# Substitutions in a minibinder against a Planctomycetota acyl-CoA thioesterase

The target was an acyl-CoA thioesterase from a Planctomycetota bacterium.

Target sequence: MKRIKQRIEAGWDRTQIPIPVRFNEVDSMKIVWHGHYIAWCECARETYLRERGLGYQRMQALALAAPVVRLQIEYLRPAKGGDTVAVTCAHVPDSWPRLEFFYELRGGDGELLAVAESVQVFVRGVGPGEHEICLTPPPEVEALMAEIARRRAEPVGGAGARLVK

Starting binder: MSEKEQLEEIAKKIIKFLKKAFKENKGKKKVTYKEFEKILSEYREENGGFSDEIKRVIENIFVLLESPFDTGLLLKSLKRFFRRLAEKLR

The predicted pose of the binder on its target:
Amino acid sequence: MKRIKQRIEAGWDRTQIPIPVRFNEVDSMKIVWHGHYIAWCECARETYLRERGLGYQRMQALALAAPVVRLQIEYLRPAKGGDTVAVTCAHVPDSWPRLEFFYELRGGDGELLAVAESVQVFVRGVGPGEHEICLTPPPEVEALMAEIARRRAEPVGGAGARLVK
Amino acid sequence: MSEKEQLEEIAKKIIKFLKKAFKENKGKKKVTYKEFEKILSEYREENGGFSDEIKRVIENIFVLLESPFDTGLLLKSLKRFFRRLAEKLR
């Protein structure tokens, strides 16, 4: 397995959310179980998509889904109970027909705890129990792509101005 | 040969090629865009070129083949795409 050397680039459109680490999410050594990092990335990804008009409820109403087909995470340092982890989810430009994200997870002191990447593919219902891969972007995905491109083009005092704390 | 019949012929070649690539993926051989371009060139020589939509779908297929998504679903989705496209042509 190849190490994740990629990092989020300054011009990439992004969303950041804070995740308080609960004490029930740590083991007896006071270290967060590694699976929780993936759930935190999902929260950031859902927030990212919802803020841009294509959250999970909207997709469901359209018989559209975007299952994750690849996920890779590299754990650098443990998150600890009582910490608040800043999870940044950034869209990888020009990734269609895939929806690709990179993630950076940072502790309260700004220390990089983990990096991740995910790949999703859009699927549409076409009948009872029948689905197809979207080989051309549906209008709602085109709208998402246009919104992402618009956000990337806006001069907002630097790439970090769109981050949610 | 009508435009619909020409489209149906190239769709068969693409699907046959993808089925071969799917079988060979167990042997870890990867399909290349160059092999698809050979099929596209034959169609262009016979018919004066592809619409931008068909070209984009073929490019998307290559991106999707590199992701271990269900190749059976990919083939079914492609068959549906060509069926709908052929129904627009009379």

All structures and binding effects reported here were computed rather than measured.

## 1. p.Asn60Gln/p.Leu64Ile/p.Phe69Ala

In binder helix 3, Asn60 hydrogen-bonded to the target's Leu135 backbone and Leu64 contacted target Pro97 and Val121. Loop residue Phe69 covered target Val69 and Ile133. Relative to the starting design, the mutant was predicted to strongly disfavor complex formation. No reliable pose emerged, possibly because hydrogen bonding and nonpolar packing were disturbed together.

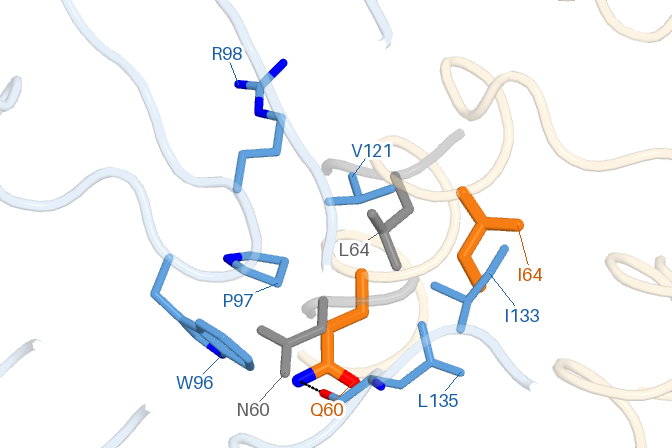
Binder p.Asn60Gln/p.Leu64Ile near target Pro97, Val121 and Leu135, with old side chains gray, new ones orange and target residues blue. Only one of the repeated predictions is pictured each time, with dashes for its possible hydrogen bonds; the text counts only contacts that most of the models share.

## 2. p.Asp70Leu/p.Arg80Lys/p.Phe81Met

Binder Arg80, in helix 4, formed a salt bridge with target Glu130 and a hydrogen bond to the His131 backbone. Asp70 and Phe81 only grazed the target. The mutant was predicted to bind far less tightly and could not be placed reliably. Lysine retains the charge but may not reproduce arginine's reach and hydrogen bonding.

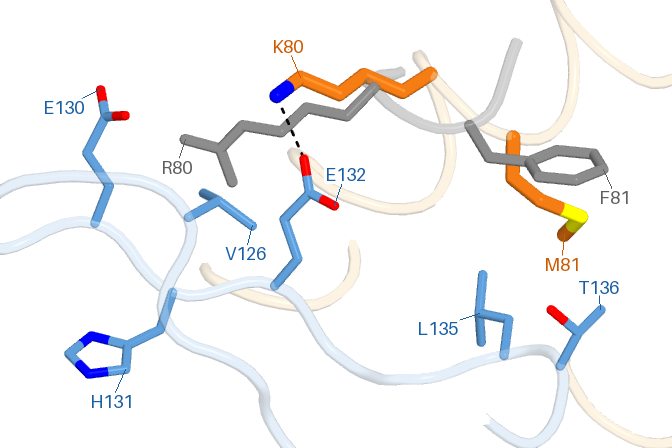
Binder p.Arg80Lys/p.Phe81Met near target Glu130, His131 and Leu135.

## 3. p.Phe81Tyr/p.Arg84Lys

In binder helix 4, Phe81 brushed target Leu135 and Thr136, and Arg84 paired with target Glu132. The model indicated a weaker interface, with an uncertain pose. A poorer salt bridge from the shorter lysine was one possible cause.

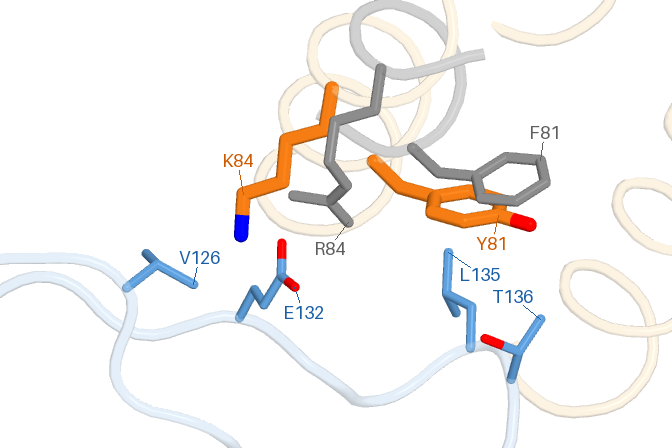
Binder p.Phe81Tyr/p.Arg84Lys, laid onto the earlier pose, near target Glu132, Leu135 and Thr136.

## 4. p.Ser67Thr/p.Leu78Ile

Binder loop residue Ser67 lightly touched target Val69 and Arg98, while Leu78 in helix 4 rested on target Leu135. With these substitutions, predicted binding went up, and the mutant became the running best. Thr67 packed against and hydrogen-bonded to target Arg98, and Ile78 kept the Leu135 contact. Threonine's added methyl may have helped position its hydroxyl, although neither substitution was isolated.

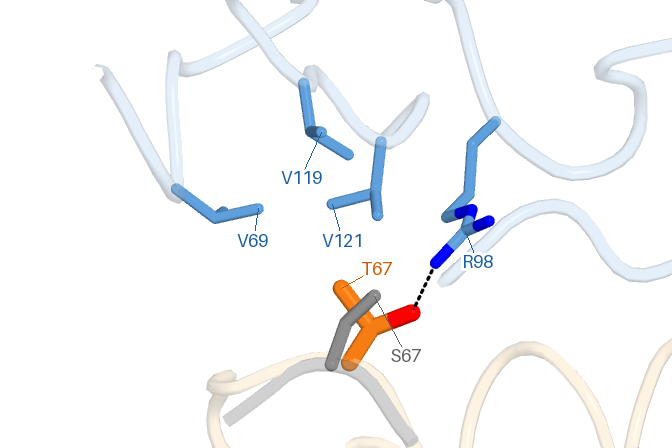
Binder p.Ser67Thr near target Val69 and Arg98.

## 5. p.Phe17Tyr/p.Lys26Gly

Neither binder Phe17 in helix 1 nor loop residue Lys26 contacted the target consistently. Relative to the running best, the pair seemed to favor complex formation in the model and was carried forward. Both positions stayed off the interface. Contacts elsewhere were gained and lost without clearly explaining the improvement.

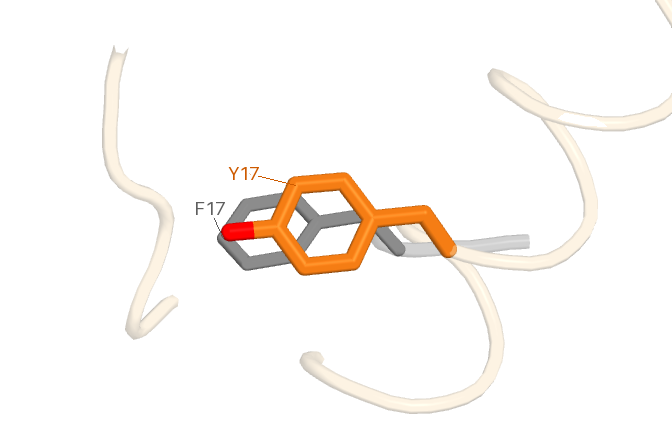
Binder p.Phe17Tyr, with no target residue close enough to draw.

## 6. p.Leu65Ala/p.Phe69Arg

Binder Leu65 in helix 3 had no steady contact, whereas Phe69 covered target Pro67, Val69, Val121, Val123 and Ile133. The mutant was predicted to bind about as tightly as the running best, which was retained. Arg69 touched only target Ile133. Regained contacts, from binder Ile61 and Phe81 to target Leu135 and from Arg80 to target Glu132, may have offset the lost packing.

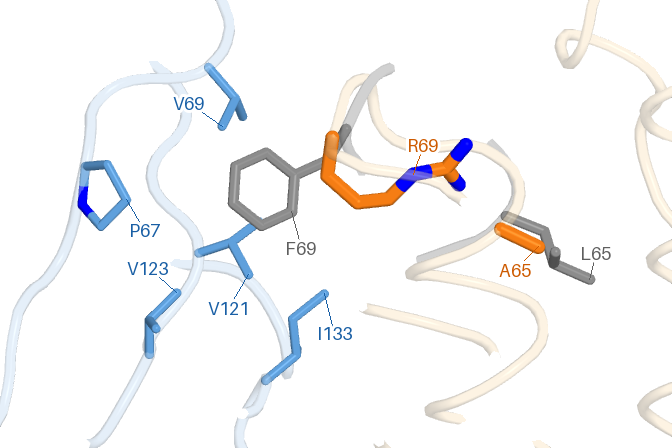
Binder p.Leu65Ala/p.Phe69Arg near target Val69, Val121 and Ile133.

## 7. p.Thr67Ala/p.Phe69Tyr/p.Leu73Val

Binder Thr67 hydrogen-bonded to target Arg98, Phe69 covered the nonpolar patch, and Leu73 in helix 4 contacted target Glu132 and Ile133. The modelled interface was much weaker, with no dependable pose. Removing the Thr67 hydroxyl and shortening Leu73 were both plausible causes.

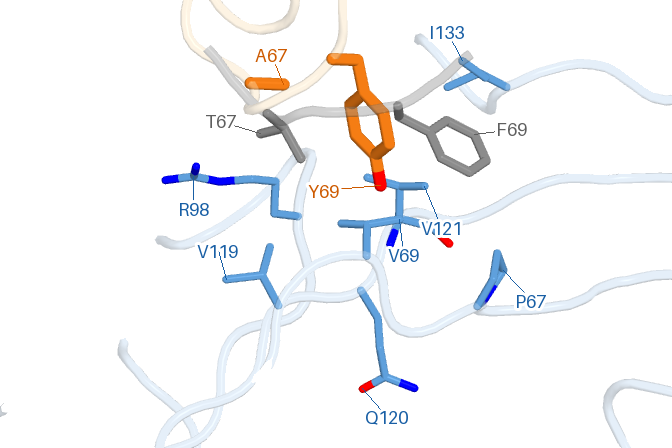
Binder p.Thr67Ala/p.Phe69Tyr, laid onto the earlier pose, near target Val69, Arg98 and Ile133.

## 8. p.Asp70Tyr/p.Ile78Val

Binder loop residue Asp70 skimmed target Ile133, and Ile78 lay against target Leu135. Predicted binding went down with this pair. Tyr70 found no steady partner and Val78 scarcely reached Leu135, so the smaller side chain may have left this region underfilled.

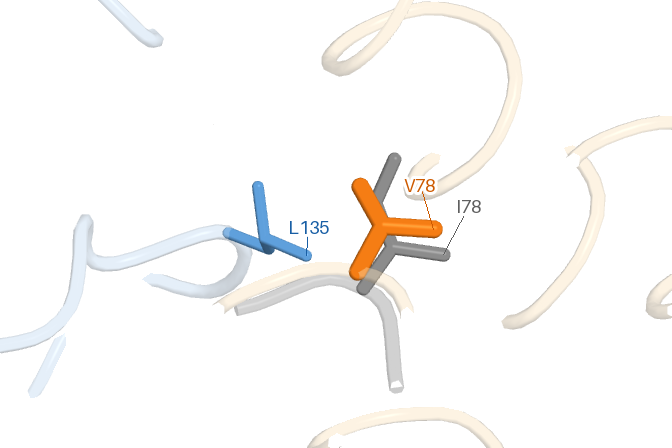
Binder p.Ile78Val beside target Leu135.

## 9. p.Thr67Leu/p.Leu73Val/p.Ser77Tyr

Binder Thr67 engaged target Arg98, Leu73 touched target Ile133, and Ser77 in helix 4 hydrogen-bonded to the Ile133 backbone. These substitutions were predicted to disfavor complex formation sharply, and no pose was trustworthy. Leucine cannot replace threonine's hydrogen bond, and tyrosine was probably too bulky for serine's close approach to the target backbone.

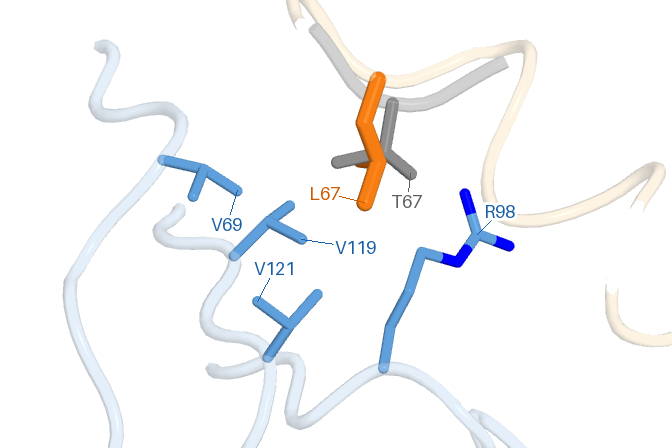
Binder p.Thr67Leu near target Val69 and Arg98.

## 10. p.Asn47Tyr/p.Leu73Phe

Binder Asn47 in helix 2 had no steady contact, while Leu73 met target Glu132 and Ile133. The mutant was expected to bind much less tightly. Tyr47 remained unengaged. Phe73 additionally reached target Val123 and His131, but binder Phe69 lost target Pro67 and Val123, suggesting that the new ring crowded its neighbor.

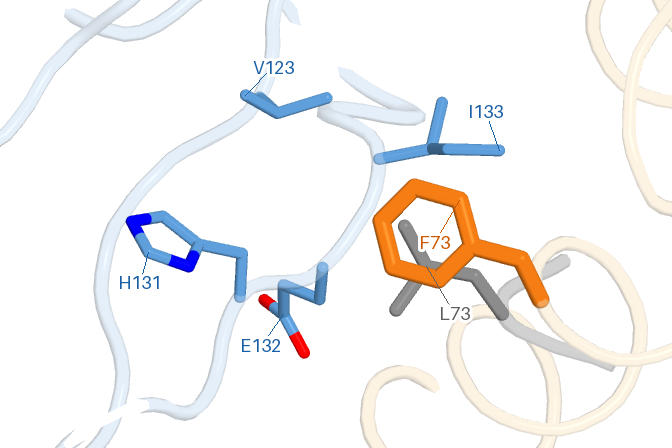
Binder p.Leu73Phe near target Val123, His131 and Ile133.

## 11. p.Thr67Met/p.Leu73Ile

Binder Thr67 contacted target Val69 and Arg98, and Leu73 contacted target Glu132 and Ile133. According to the model, the pair greatly weakened the interface. Met67 retained only Val69, Ile73 retained only Ile133, and binder Val63 and Leu64 left target Pro97. Losing the Arg98 hydrogen bond may have loosened the adjoining helix.

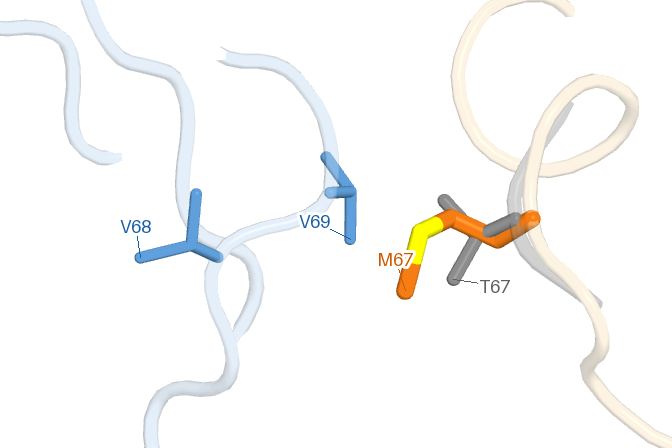
Binder p.Thr67Met near target Val68 and Val69, with the old binder laid onto the new pose.

## 12. p.Leu65Ala/p.Glu66Thr/p.Phe69Tyr

In binder helix 3, Leu65 had no steady contact and Glu66 grazed target Arg70. Phe69 lay across the nonpolar patch. Computed binding went up, making this the running best. Ala65 and Thr66 made no steady contacts, and Tyr69 preserved phenylalanine's packing. Binder Ile61 and Phe81 regained target Leu135 and Arg80 regained target Glu132, though some other packing was lost. Mutant 6 showed the same shifts with p.Leu65Ala, so keeping an aromatic ring may have made the difference, but p.Glu66Thr could also have contributed.

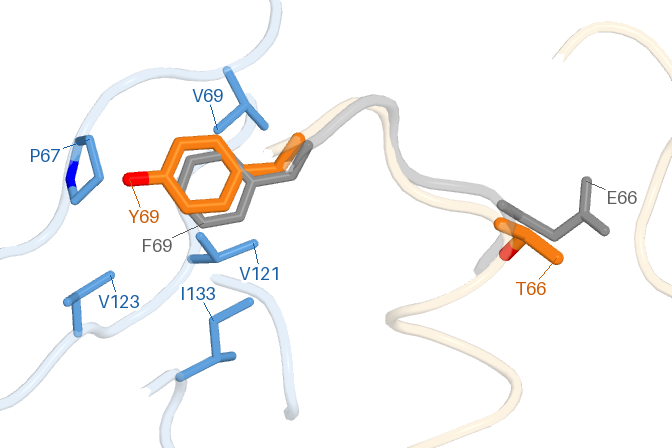
Binder p.Glu66Thr/p.Phe69Tyr near target Pro67, Val69, Val121, Val123 and Ile133.

## 13. p.Asn60Phe/p.Leu64Ile/p.Ser77Phe

Binder Asn60 and Ser77 hydrogen-bonded to the backbone of target Leu135 and Ile133, respectively, and Leu64 contacted target Pro97, Val121 and Ile133. Relative to the running best, complex formation was heavily disfavored in the prediction, and no reliable pose was found. The phenylalanines probably added bulk where small polar groups had satisfied the target backbone.

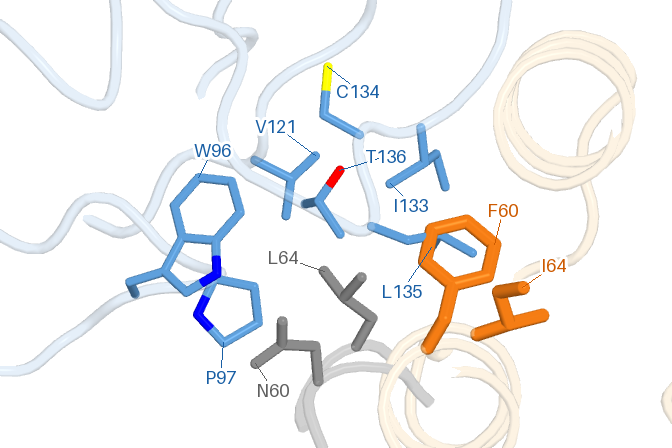
Binder p.Asn60Phe/p.Leu64Ile, laid onto the earlier pose, near target Pro97, Val121 and Leu135.

## 14. p.Pro68Val/p.Phe81Tyr/p.Glu87Lys

Binder loop residue Pro68 brushed target Val69 and Arg70. In helix 4, Phe81 contacted target Leu135 and Thr136, and Glu87 had no steady partner. The mutant was predicted to bind about as tightly and was not adopted. Val68 reached target Val121 and Ile133 while Tyr69 lost much of its patch, apparently an even trade. Tyr81 kept phenylalanine's contacts, making p.Arg84Lys the likelier liability in mutant 3.

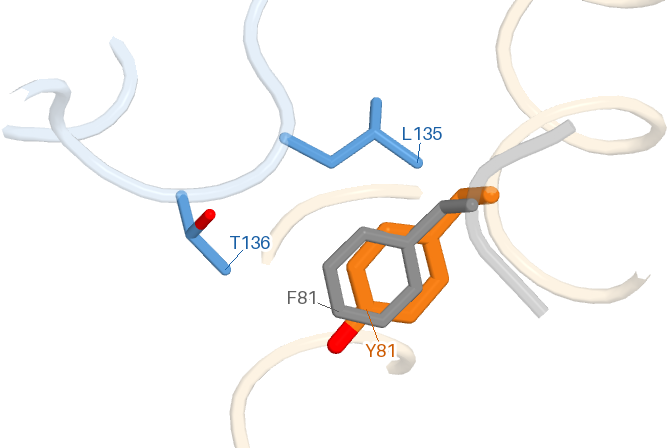
Binder p.Phe81Tyr beside target Leu135 and Thr136.

## 15. p.Pro68Ser/p.Leu73Val/p.Leu74Glu

Binder Pro68 lightly touched the target, while Leu73 and Leu74 in helix 4 both rested on target Ile133. The model gave a far weaker interface and no credible pose. Shortening one leucine and replacing the other with a charged residue probably disrupted the nonpolar cover over Ile133.

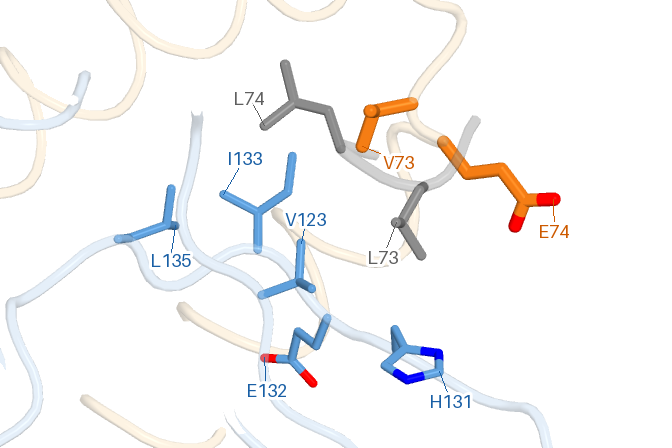
Binder p.Leu73Val/p.Leu74Glu near target Glu132, Ile133 and Leu135.

## 16. p.Thr67Ser/p.Tyr69Lys/p.Phe81Glu

Binder Thr67 engaged target Arg98, Tyr69 covered the nonpolar patch, and Phe81 met target Leu135 and Thr136. With these substitutions, predicted binding fell. Ser67 scarcely reached Arg98, and Lys69 retained only target Val69. Glu81 hydrogen-bonded to Thr136 but sat near target Glu132, so charge repulsion may have compounded the lost packing.

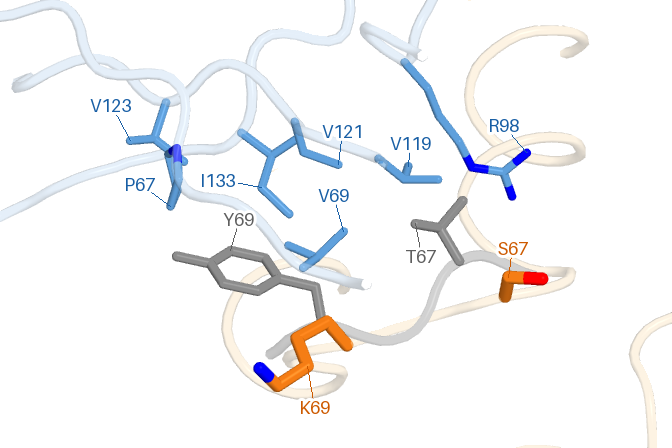
Binder p.Thr67Ser/p.Tyr69Lys near target Val69, Arg98 and Val121.

## 17. p.Asn60Leu/p.Pro68Trp

Binder Asn60 touched target Pro97 and hydrogen-bonded to the Leu135 backbone, whereas Pro68 made only glancing contacts. The pair was predicted to strongly disfavor complex formation. Both new side chains packed more widely, but the hydrogen bond disappeared, the pose shifted, and binder Val63 and Leu64 left target Pro97. The added nonpolar contact evidently did not compensate.

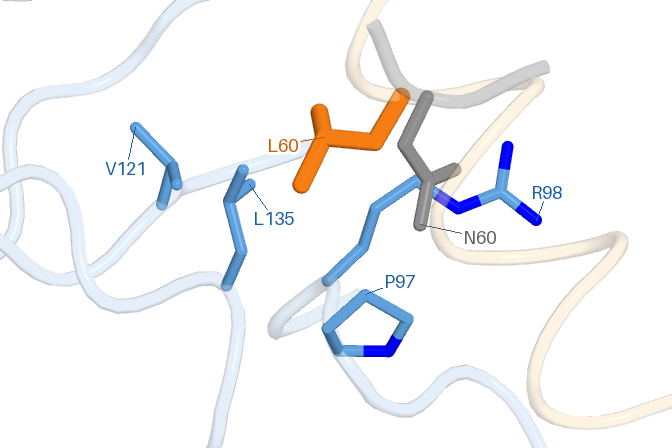
Binder p.Asn60Leu near target Pro97, Arg98 and Leu135, with the old binder laid onto the new pose.

## 18. p.Leu64Gln/p.Pro68Ile/p.Leu73Trp

Binder Leu64 contacted target Pro97, Val121 and Ile133, Pro68 grazed target Val69 and Arg70, and Leu73 met target Glu132 and Ile133. The mutant was predicted to bind far less tightly. Gln64 lost Val121, which Ile68 now touched, and Trp73 hydrogen-bonded to the target's His131 backbone. Binder Tyr69 lost target Pro67, Val69 and Val121, possibly displaced by its larger neighbors.

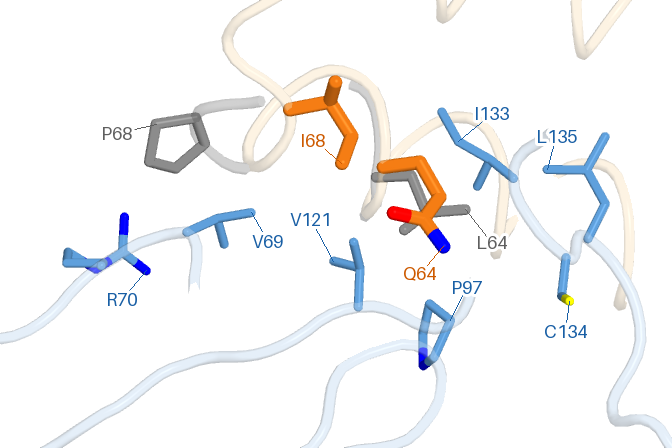
Binder p.Leu64Gln/p.Pro68Ile near target Pro97, Val121 and Ile133.

## Final design and target preferences

Mutant 12, which also carried the substitutions of mutants 4 and 5, was the overall best. It had a confidently modelled interface and was predicted to bind far better than the starting design.

Final binder: MSEKEQLEEIAKKIIKYLKKAFKENGGKKKVTYKEFEKILSEYREENGGFSDEIKRVIENIFVLATTPYDTGLLLKSIKRFFRRLAEKLR

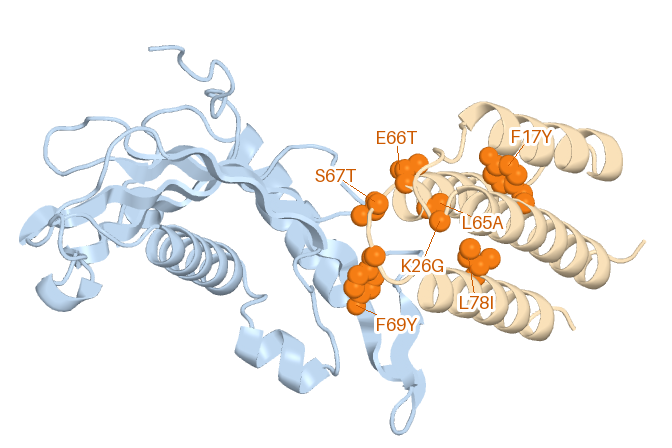
The final complex, with the target pale blue, the binder pale orange and side chains that differ from the start as orange spheres.

Because substitutions came in groups, preferences at single positions remained inferences. The predictions favored nonpolar cover of target Pro97, Val121, Ile133 and Leu135, with leucines at binder positions 64, 73 and 74, isoleucine at 78 and an aromatic residue at 81. An aromatic ring at binder position 69 best covered the patch around target Val69 and Val123, although arginine was tolerated in one combination.

They also favored compact polar groups on the binder: Asn60 and Ser77 for the target backbone, and Thr67 for target Arg98. Binder Arg80 and Arg84 suited target Glu130 and Glu132 and appeared preferable to lysines.

The changes to avoid, by these predictions, were replacing those hydrogen-bonding residues, resizing or rebranching binder Leu64 and Leu73, crowding Tyr69, and placing acidic side chains near target Ile133 or Glu132. Extra contacts from a larger side chain did not help when existing ones were displaced.